Side-chain choices in a nanobody against the WDSUB1 U-box domain

A protein surface that mixes oily side chains, charges and exposed loop backbone poses a difficult problem: a binder must cover the nonpolar parts without stranding polar groups away from water. The site considered here is such a surface, formed by loops and helices in the U-box domain of human WD repeat, SAM and U-box domain-containing protein 1 (WDSUB1).

Target sequence: GIPDEFICPITRELMKDPVIASDGYSYEKEAMENWISKKKRTSPMTNLVLPSAVLTPNRTLKMAINRWLETHQK

Starting nanobody sequence: EVQLVESGGGLVQPGRSLTLSCAASGFTLSDFLGGWYRQAPGKQRELVAAIRGENTYYADSVKGRFTISRDNAKNSIYLQMNSLRPEDTALYYCAANDTGRRLEDYWGQGTQVTVSS

Predicted structure:
């Protein structure tokens, strides 16, 4: 099956565009943007207030996902 | 024993509204990421909406038409579905996801929503 670290906690699907949030976890970019569009922003993983709304591309994780896909067609 | 029980599905005409309910027993739903998923025949299950605390997520296909909410006193979450379309026809599942472990996700049995003229 798909490694858990490649699965978005919000969508529960393989991430295509993973981003790291200020809680230290990675999410699908569009899902996390949707999630934090409210004024009161909390972590999907911890339910604690996020220190910031900044989302940073997780390029290493994206590369790992793409490598996995090359050997495990979904 | 842990259960999620959905209700409120049915046959409705396009453009009408329907409210789905999901009641949890055996655990506190607000400790989890609550969600509504749907699966149309021949398609993969997809997340429709999710809620934890005051934060929500909506799939693009339902944004502006569907609203997820919760009632902690009734240990329940709801999906208000407005402006229903034939494409919304699916079996709708309630889920409670333990995002830290993924191994203890809880799922309901589903409630059918059919949108047909």
């Amino acid at each position: 099956g798909i490694p858990d670290e490649f699965i978005c906690p919000i969508t529960r699907e393989l991430m295509k565009d993973p981003v790291i949030a200020s809680d230290g976890y990675s999410y699908e970019k569009e899902a996390m943007e949707n999630w934090i569009s409210k004024k009161k922003r909390t972590s999907p993983m911890t339910n604690l207030v996020l220190p910031s709304a900044v989302l940073t591309p997780n390029r290493t994780l994206k590369m790992a996902i793409n490598r996995w896909l090359e050997t495990h067609q979904k | 024993e842990v259960q999620l029980v959905e209700s409120g599905g049915g046959l409705v005409q396009p453009g009408r509204s329907l409210t789905l309910s999901c009641a949890a027993s055996g655990f506190t739903l607000s400790d989890f990421l609550g969600g509504w998923y749907r699966q149309a025949p021949g398609k993969q299950r997809e997340l429709v909406a999710a809620i934890r605390g005051e934060n929500t997520y909506y799939a693009d296909s339902v944004k502006g038409r569907f609203t997820i909410s919760r009632d902690n006193a009734k240990n329940s979450i709801y999906l208000q579905m407005n402006s229903l379309r034939p494409e919304d026809t699916a079996l709708y599942y309630c889920a409670a996801n333990d995002t830290g472990r993924r191994l203890e996700d809880y799922w309901g049995q589903g409630t059918q929503v059919t949108v047909s003229s």

Every structure and every change in affinity described here is computed, and none is measured. Residues are numbered sequentially along each chain, without an antibody numbering scheme, and CDR1, CDR2 and CDR3 are the nanobody's variable loops. Each candidate is made from, and compared with, the best design so far, called the working design. At first this is the starting nanobody, which cannot be placed reliably on the target.

The first candidate carries R52S in CDR2, and it scores below the working design. A long, positively charged side chain gives way to a short one ending in a hydroxyl. Neither version docks convincingly, so no particular contact explains the drop. The binder keeps Arg52.

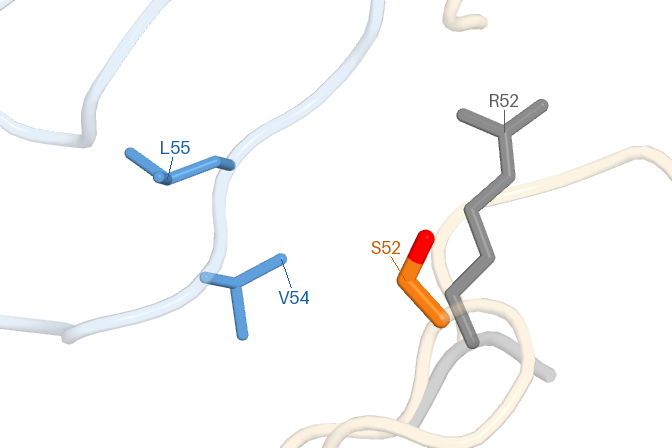
R52S near target Val54 and Leu55, with the old binder laid onto the new pose, the old side chain in gray, the new one in orange and target residues in blue. Each close-up shows one of several predicted models, with close polar atoms joined by dashes; the description keeps to bonds found in a majority of the models.

With N55L/D98W, predicted affinity falls. Polar residues in CDR2 and CDR3 become hydrophobic, yet the binder still finds no clear position on the target. The effects of the two edits cannot be separated here, and both are set aside.

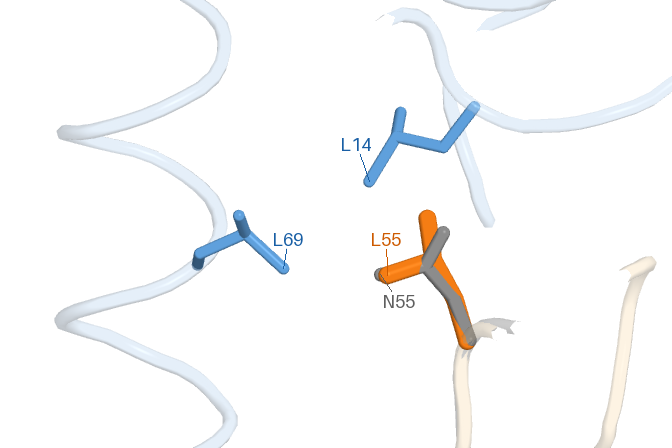
N55L with target Leu14 and Leu69, the old binder overlaid on the new pose.

The pair N55G/N97T is expected to enhance affinity. A credible complex now appears, in which binder Gly55 grazes target Trp35 and Thr42, while binder Thr97 rests against target Arg12. Glycine takes up little room and permits unusual backbone angles, which may help CDR2 settle beside the tryptophan. Threonine offers a methyl group that could suit the arginine's hydrocarbon stem. This comparison alone cannot divide the credit, and both edits enter the working design.

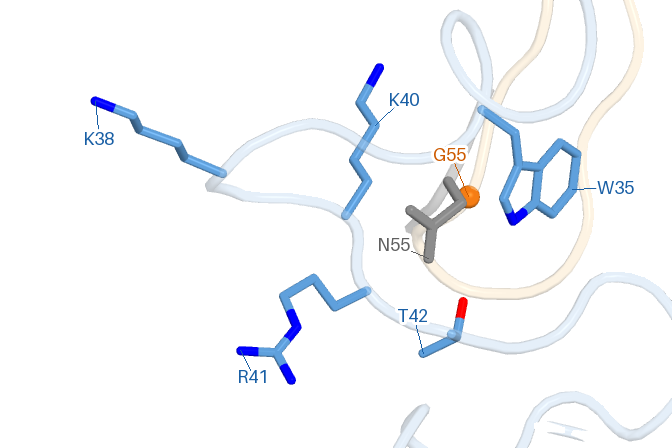
N55G beside target Trp35, Lys38, Lys40, Arg41 and Thr42.

R102W, in CDR3, scores far below the working design. Binder Arg102 forms a salt bridge, a pairing of opposite charges, with target Asp4, whereas the tryptophan version has no dependable placement. It is tempting to blame the lost bridge, but the edit also introduces a large, rigid ring that the loop may be unable to accommodate. Arg102 stays.

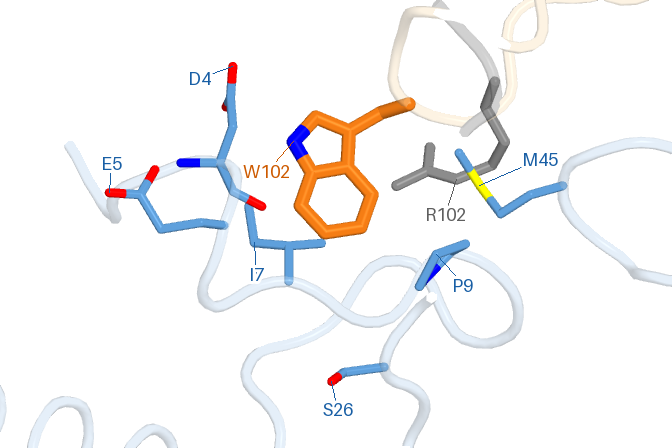
R102W with target Asp4, Glu5, Ile7, Pro9, Ser26 and Met45, the old binder overlaid on the new pose.

Predicted affinity falls sharply with D105Q. Binder Asp105 makes a salt bridge with target Arg12, and once it is replaced the docking becomes uncertain. Glutamine can still form hydrogen bonds, but it is longer and neutral, which suggests that a short acidic side chain is the better partner for this arginine. The edit is dropped.

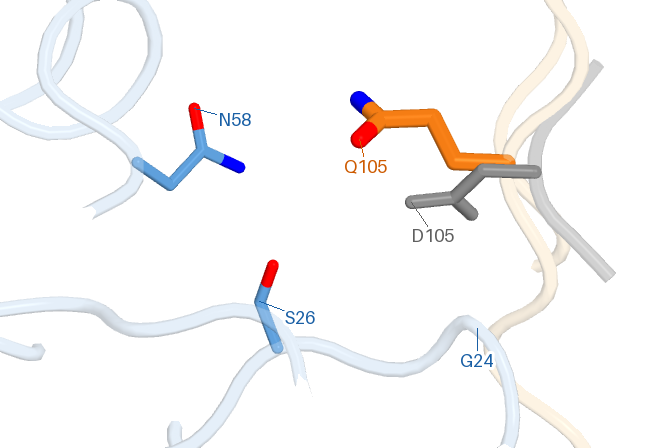
D105Q with target Gly24, Ser26 and Asn58, the old binder overlaid on the new pose.

D98W, now tried alone, leaves predicted affinity about level. Aspartate and tryptophan alike only brush target Arg12. Elsewhere, binder Glu54 comes to lie against target Lys40, and binder Arg102 meets target Arg12 and hydrogen-bonds to the backbone of target Ile2. Binder Tyr57, however, loses its packing against target Trp35. These shifts may offset one another, and the working design retains Asp98.

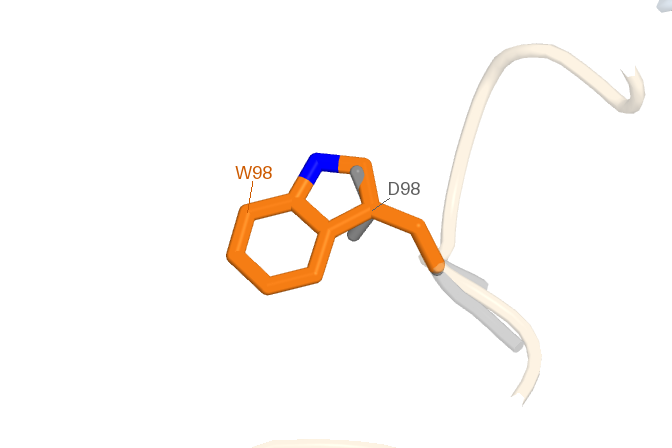
D98W, with no target residue near enough to be drawn.

The next candidate makes the CDR1 edit L33I, and predicted affinity rises. Binder Leu33 lies against target Ile10 and Trp35, whereas Ile33 sits against target Pro9 and Pro44. The two side chains have the same atoms, but isoleucine branches closer to the backbone. The gain therefore probably comes from shape, perhaps a closer fit to the proline rings. Ile33 is carried forward.

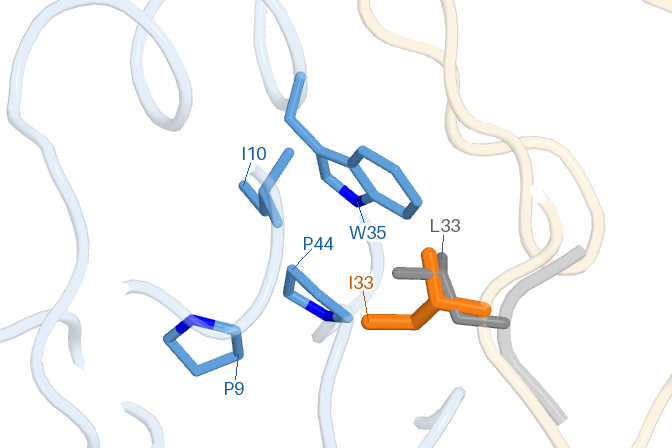
L33I among target Pro9, Ile10, Trp35 and Pro44.

R102G scores about the same as the working design. In the current complex, binder Arg102 makes only glancing contact with target Asp4, and glycine makes no lasting contact at all. The arginine thus appears dispensable, at least alongside Ile33. Bulk becomes a likelier explanation than lost charge for the earlier tryptophan result, although the two edits are made in different backgrounds. With nothing gained, Arg102 remains.

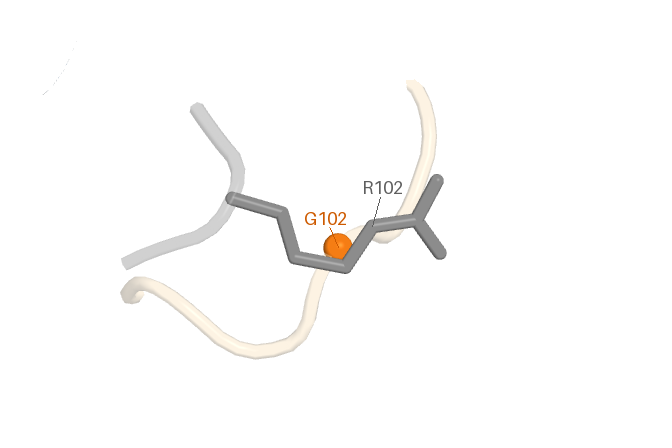
R102G, with no target residue within drawing distance.

I33L/G55N restores two starting residues and is expected to reduce affinity greatly. Before the edits, binder Ile33 contacts target Pro9 and Pro44, and binder Gly55 skirts target Trp35 and Thr42. Afterward, no trustworthy complex emerges. An earlier working design also has Leu33, docks credibly, and differs from this candidate only at position 55. That comparison points to Gly55 as important for a defined pose, possibly because asparagine crowds the target or alters the turn. Ile33 and Gly55 both stay.

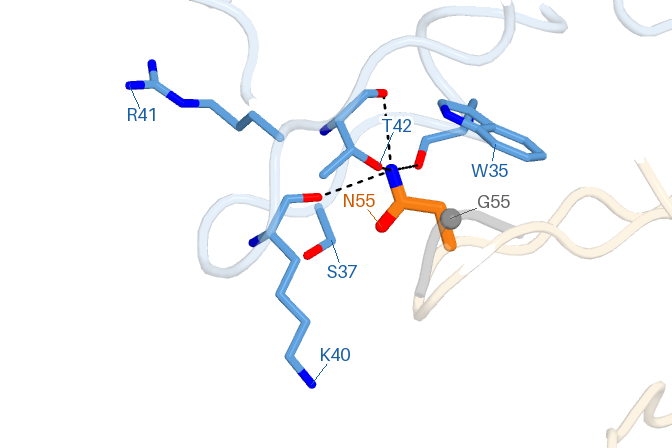
G55N beside target Trp35, Ser37, Lys40, Arg41 and Thr42.

With R101W, predicted affinity falls steeply. Binder Arg101 only just reaches target Asp4, yet replacing it leaves the whole placement in doubt. So faint a contact does not account for so large a loss, and an effect of the ring or the missing charge on CDR3 shape is only a possibility. The working design is unchanged.

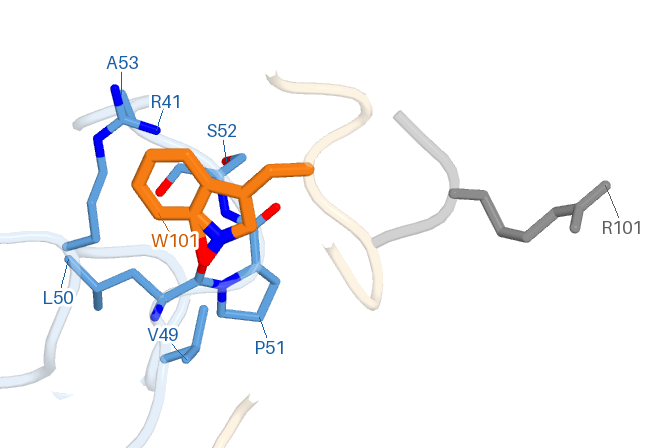
R101W with target Arg41 and Val49 through Ala53, the old binder overlaid on the new pose.

The candidate bearing R52T scores far below the working design. Binder Arg52 lies along target Trp35 and Asn47 and hydrogen-bonds to the backbone of target Pro44 and Met45. Arginine suits such a spot because its long stem can pack while its tip donates hydrogen bonds to exposed carbonyl oxygens. Threonine is probably too short to do both, and its complex is ill defined. The earlier result with serine is consistent with this reading, and Arg52 is kept.

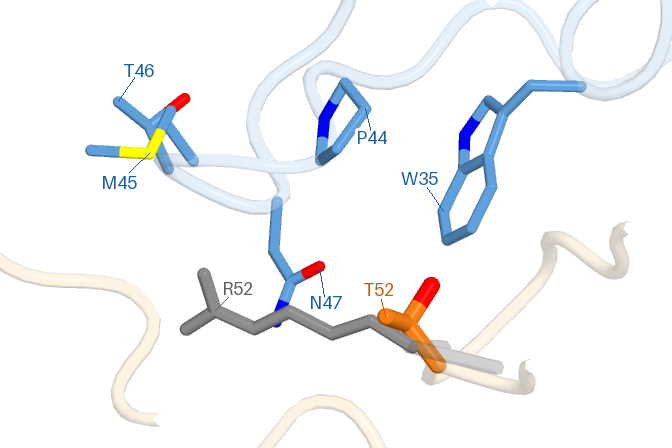
R52T with target Trp35, Pro44, Met45, Thr46 and Asn47.

G100S, in CDR3, is expected to enhance affinity. Binder Gly100 lightly touches target Met45, while serine has no consistent partner on the target, and binder Ile33 loses its contact with target Pro9. The contacts therefore do not explain the gain. Serine allows fewer backbone conformations than glycine and might steady the loop. Ser100 joins the working design.

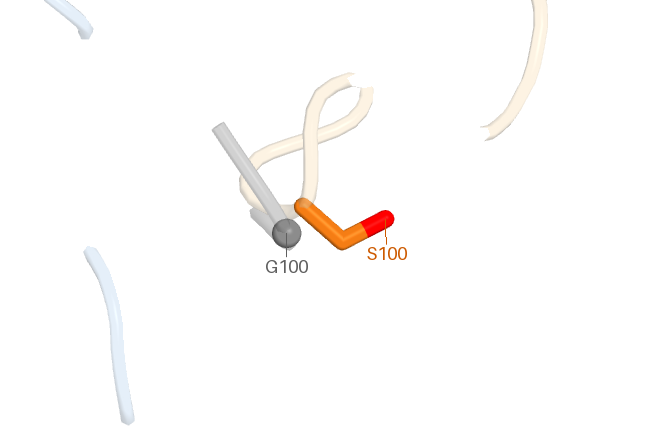
G100S, with no target residue close enough to appear.

At the same position, S100R scores slightly above the working design. Neither serine nor arginine holds a contact with the target, but other parts of the interface shift. Binder Ile33 regains target Pro9, and binder Leu103 gains a backbone hydrogen bond with target Arg12 and settles against target Met45. Binder Asp60 also no longer sits close to target Glu30, a like charge. The small benefit is plausibly indirect, arising from how the binder is seated, and Arg100 is adopted.

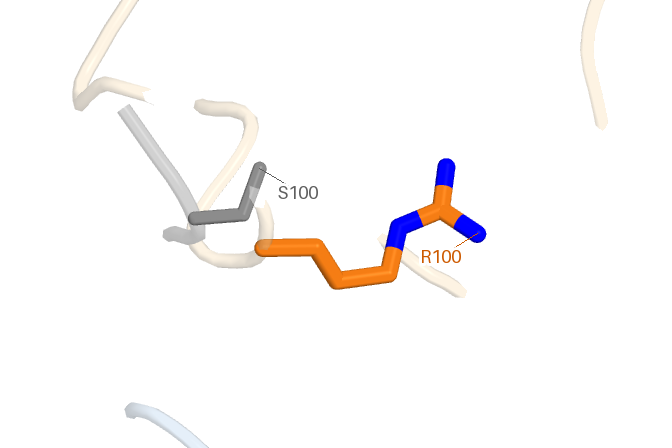
S100R, with no target residue near enough to be shown.

A50L, in CDR2, makes little difference to predicted affinity. Binder Ala50 is at the edge of contact with target Trp35, and the larger leucine reaches target Ile10. In exchange, binder Ile33 loses its packing with target Pro9, and binder Thr97 and Asp105 lose theirs with target Arg12. The added hydrophobic contact seems to be paid for elsewhere, so Ala50 stays.

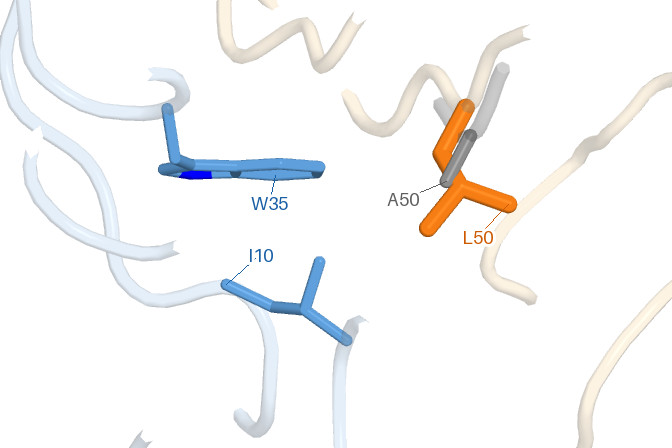
A50L beside target Ile10 and Trp35.

The best design overall is the S100R candidate, which differs from the start by L33I/N55G/N97T/G100R. It scores far above the starting nanobody, although its interface is predicted with only moderate confidence.

Final nanobody sequence: EVQLVESGGGLVQPGRSLTLSCAASGFTLSDFIGGWYRQAPGKQRELVAAIRGEGTYYADSVKGRFTISRDNAKNSIYLQMNSLRPEDTALYYCAATDTRRRLEDYWGQGTQVTVSS

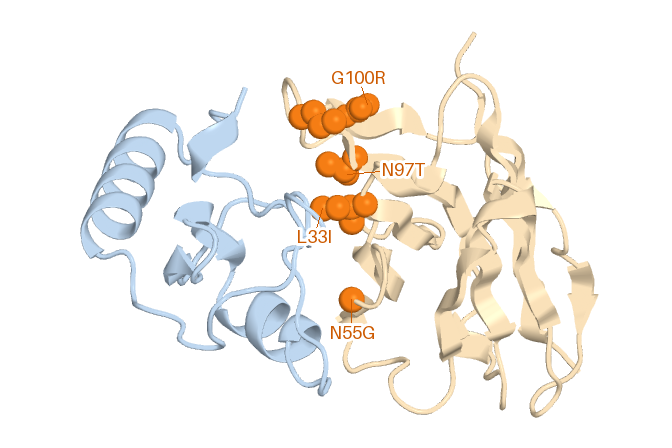
The whole final complex, with the target in pale blue, the binder in pale orange and the side chains that differ from the start as orange spheres.

Against this target, the predictions favor closely fitted cover for the nonpolar surface. Binder Ile33 meets target Pro9 and Pro44, binder Leu103 meets target Pro9 and Met45, and binder Tyr57 lies across target Ile10, Ala31, Asn34 and Trp35. Framework Leu47 of the binder adds packing against target Thr11. Of these positions only 33 is varied, and there isoleucine is preferred to leucine.

For the polar groups, the predictions favor a long hydrogen-bond donor, binder Arg52, at the backbone of target Pro44 and Met45, and an acid, binder Asp105, at target Arg12, with binder Thr97 packed alongside. Binder Tyr58 and Thr99 add backbone-mediated hydrogen bonds with target Asn34 and Met45, respectively, though neither is tested by an edit.

In the binder's loops, glycine is favored at 55 and arginine or serine at 100, while extra bulk at 50 or 98 brings no predicted benefit. The changes to avoid are shortening Arg52, replacing Asp105 with a neutral amide, returning asparagine to 55, and placing tryptophan at 101 or 102.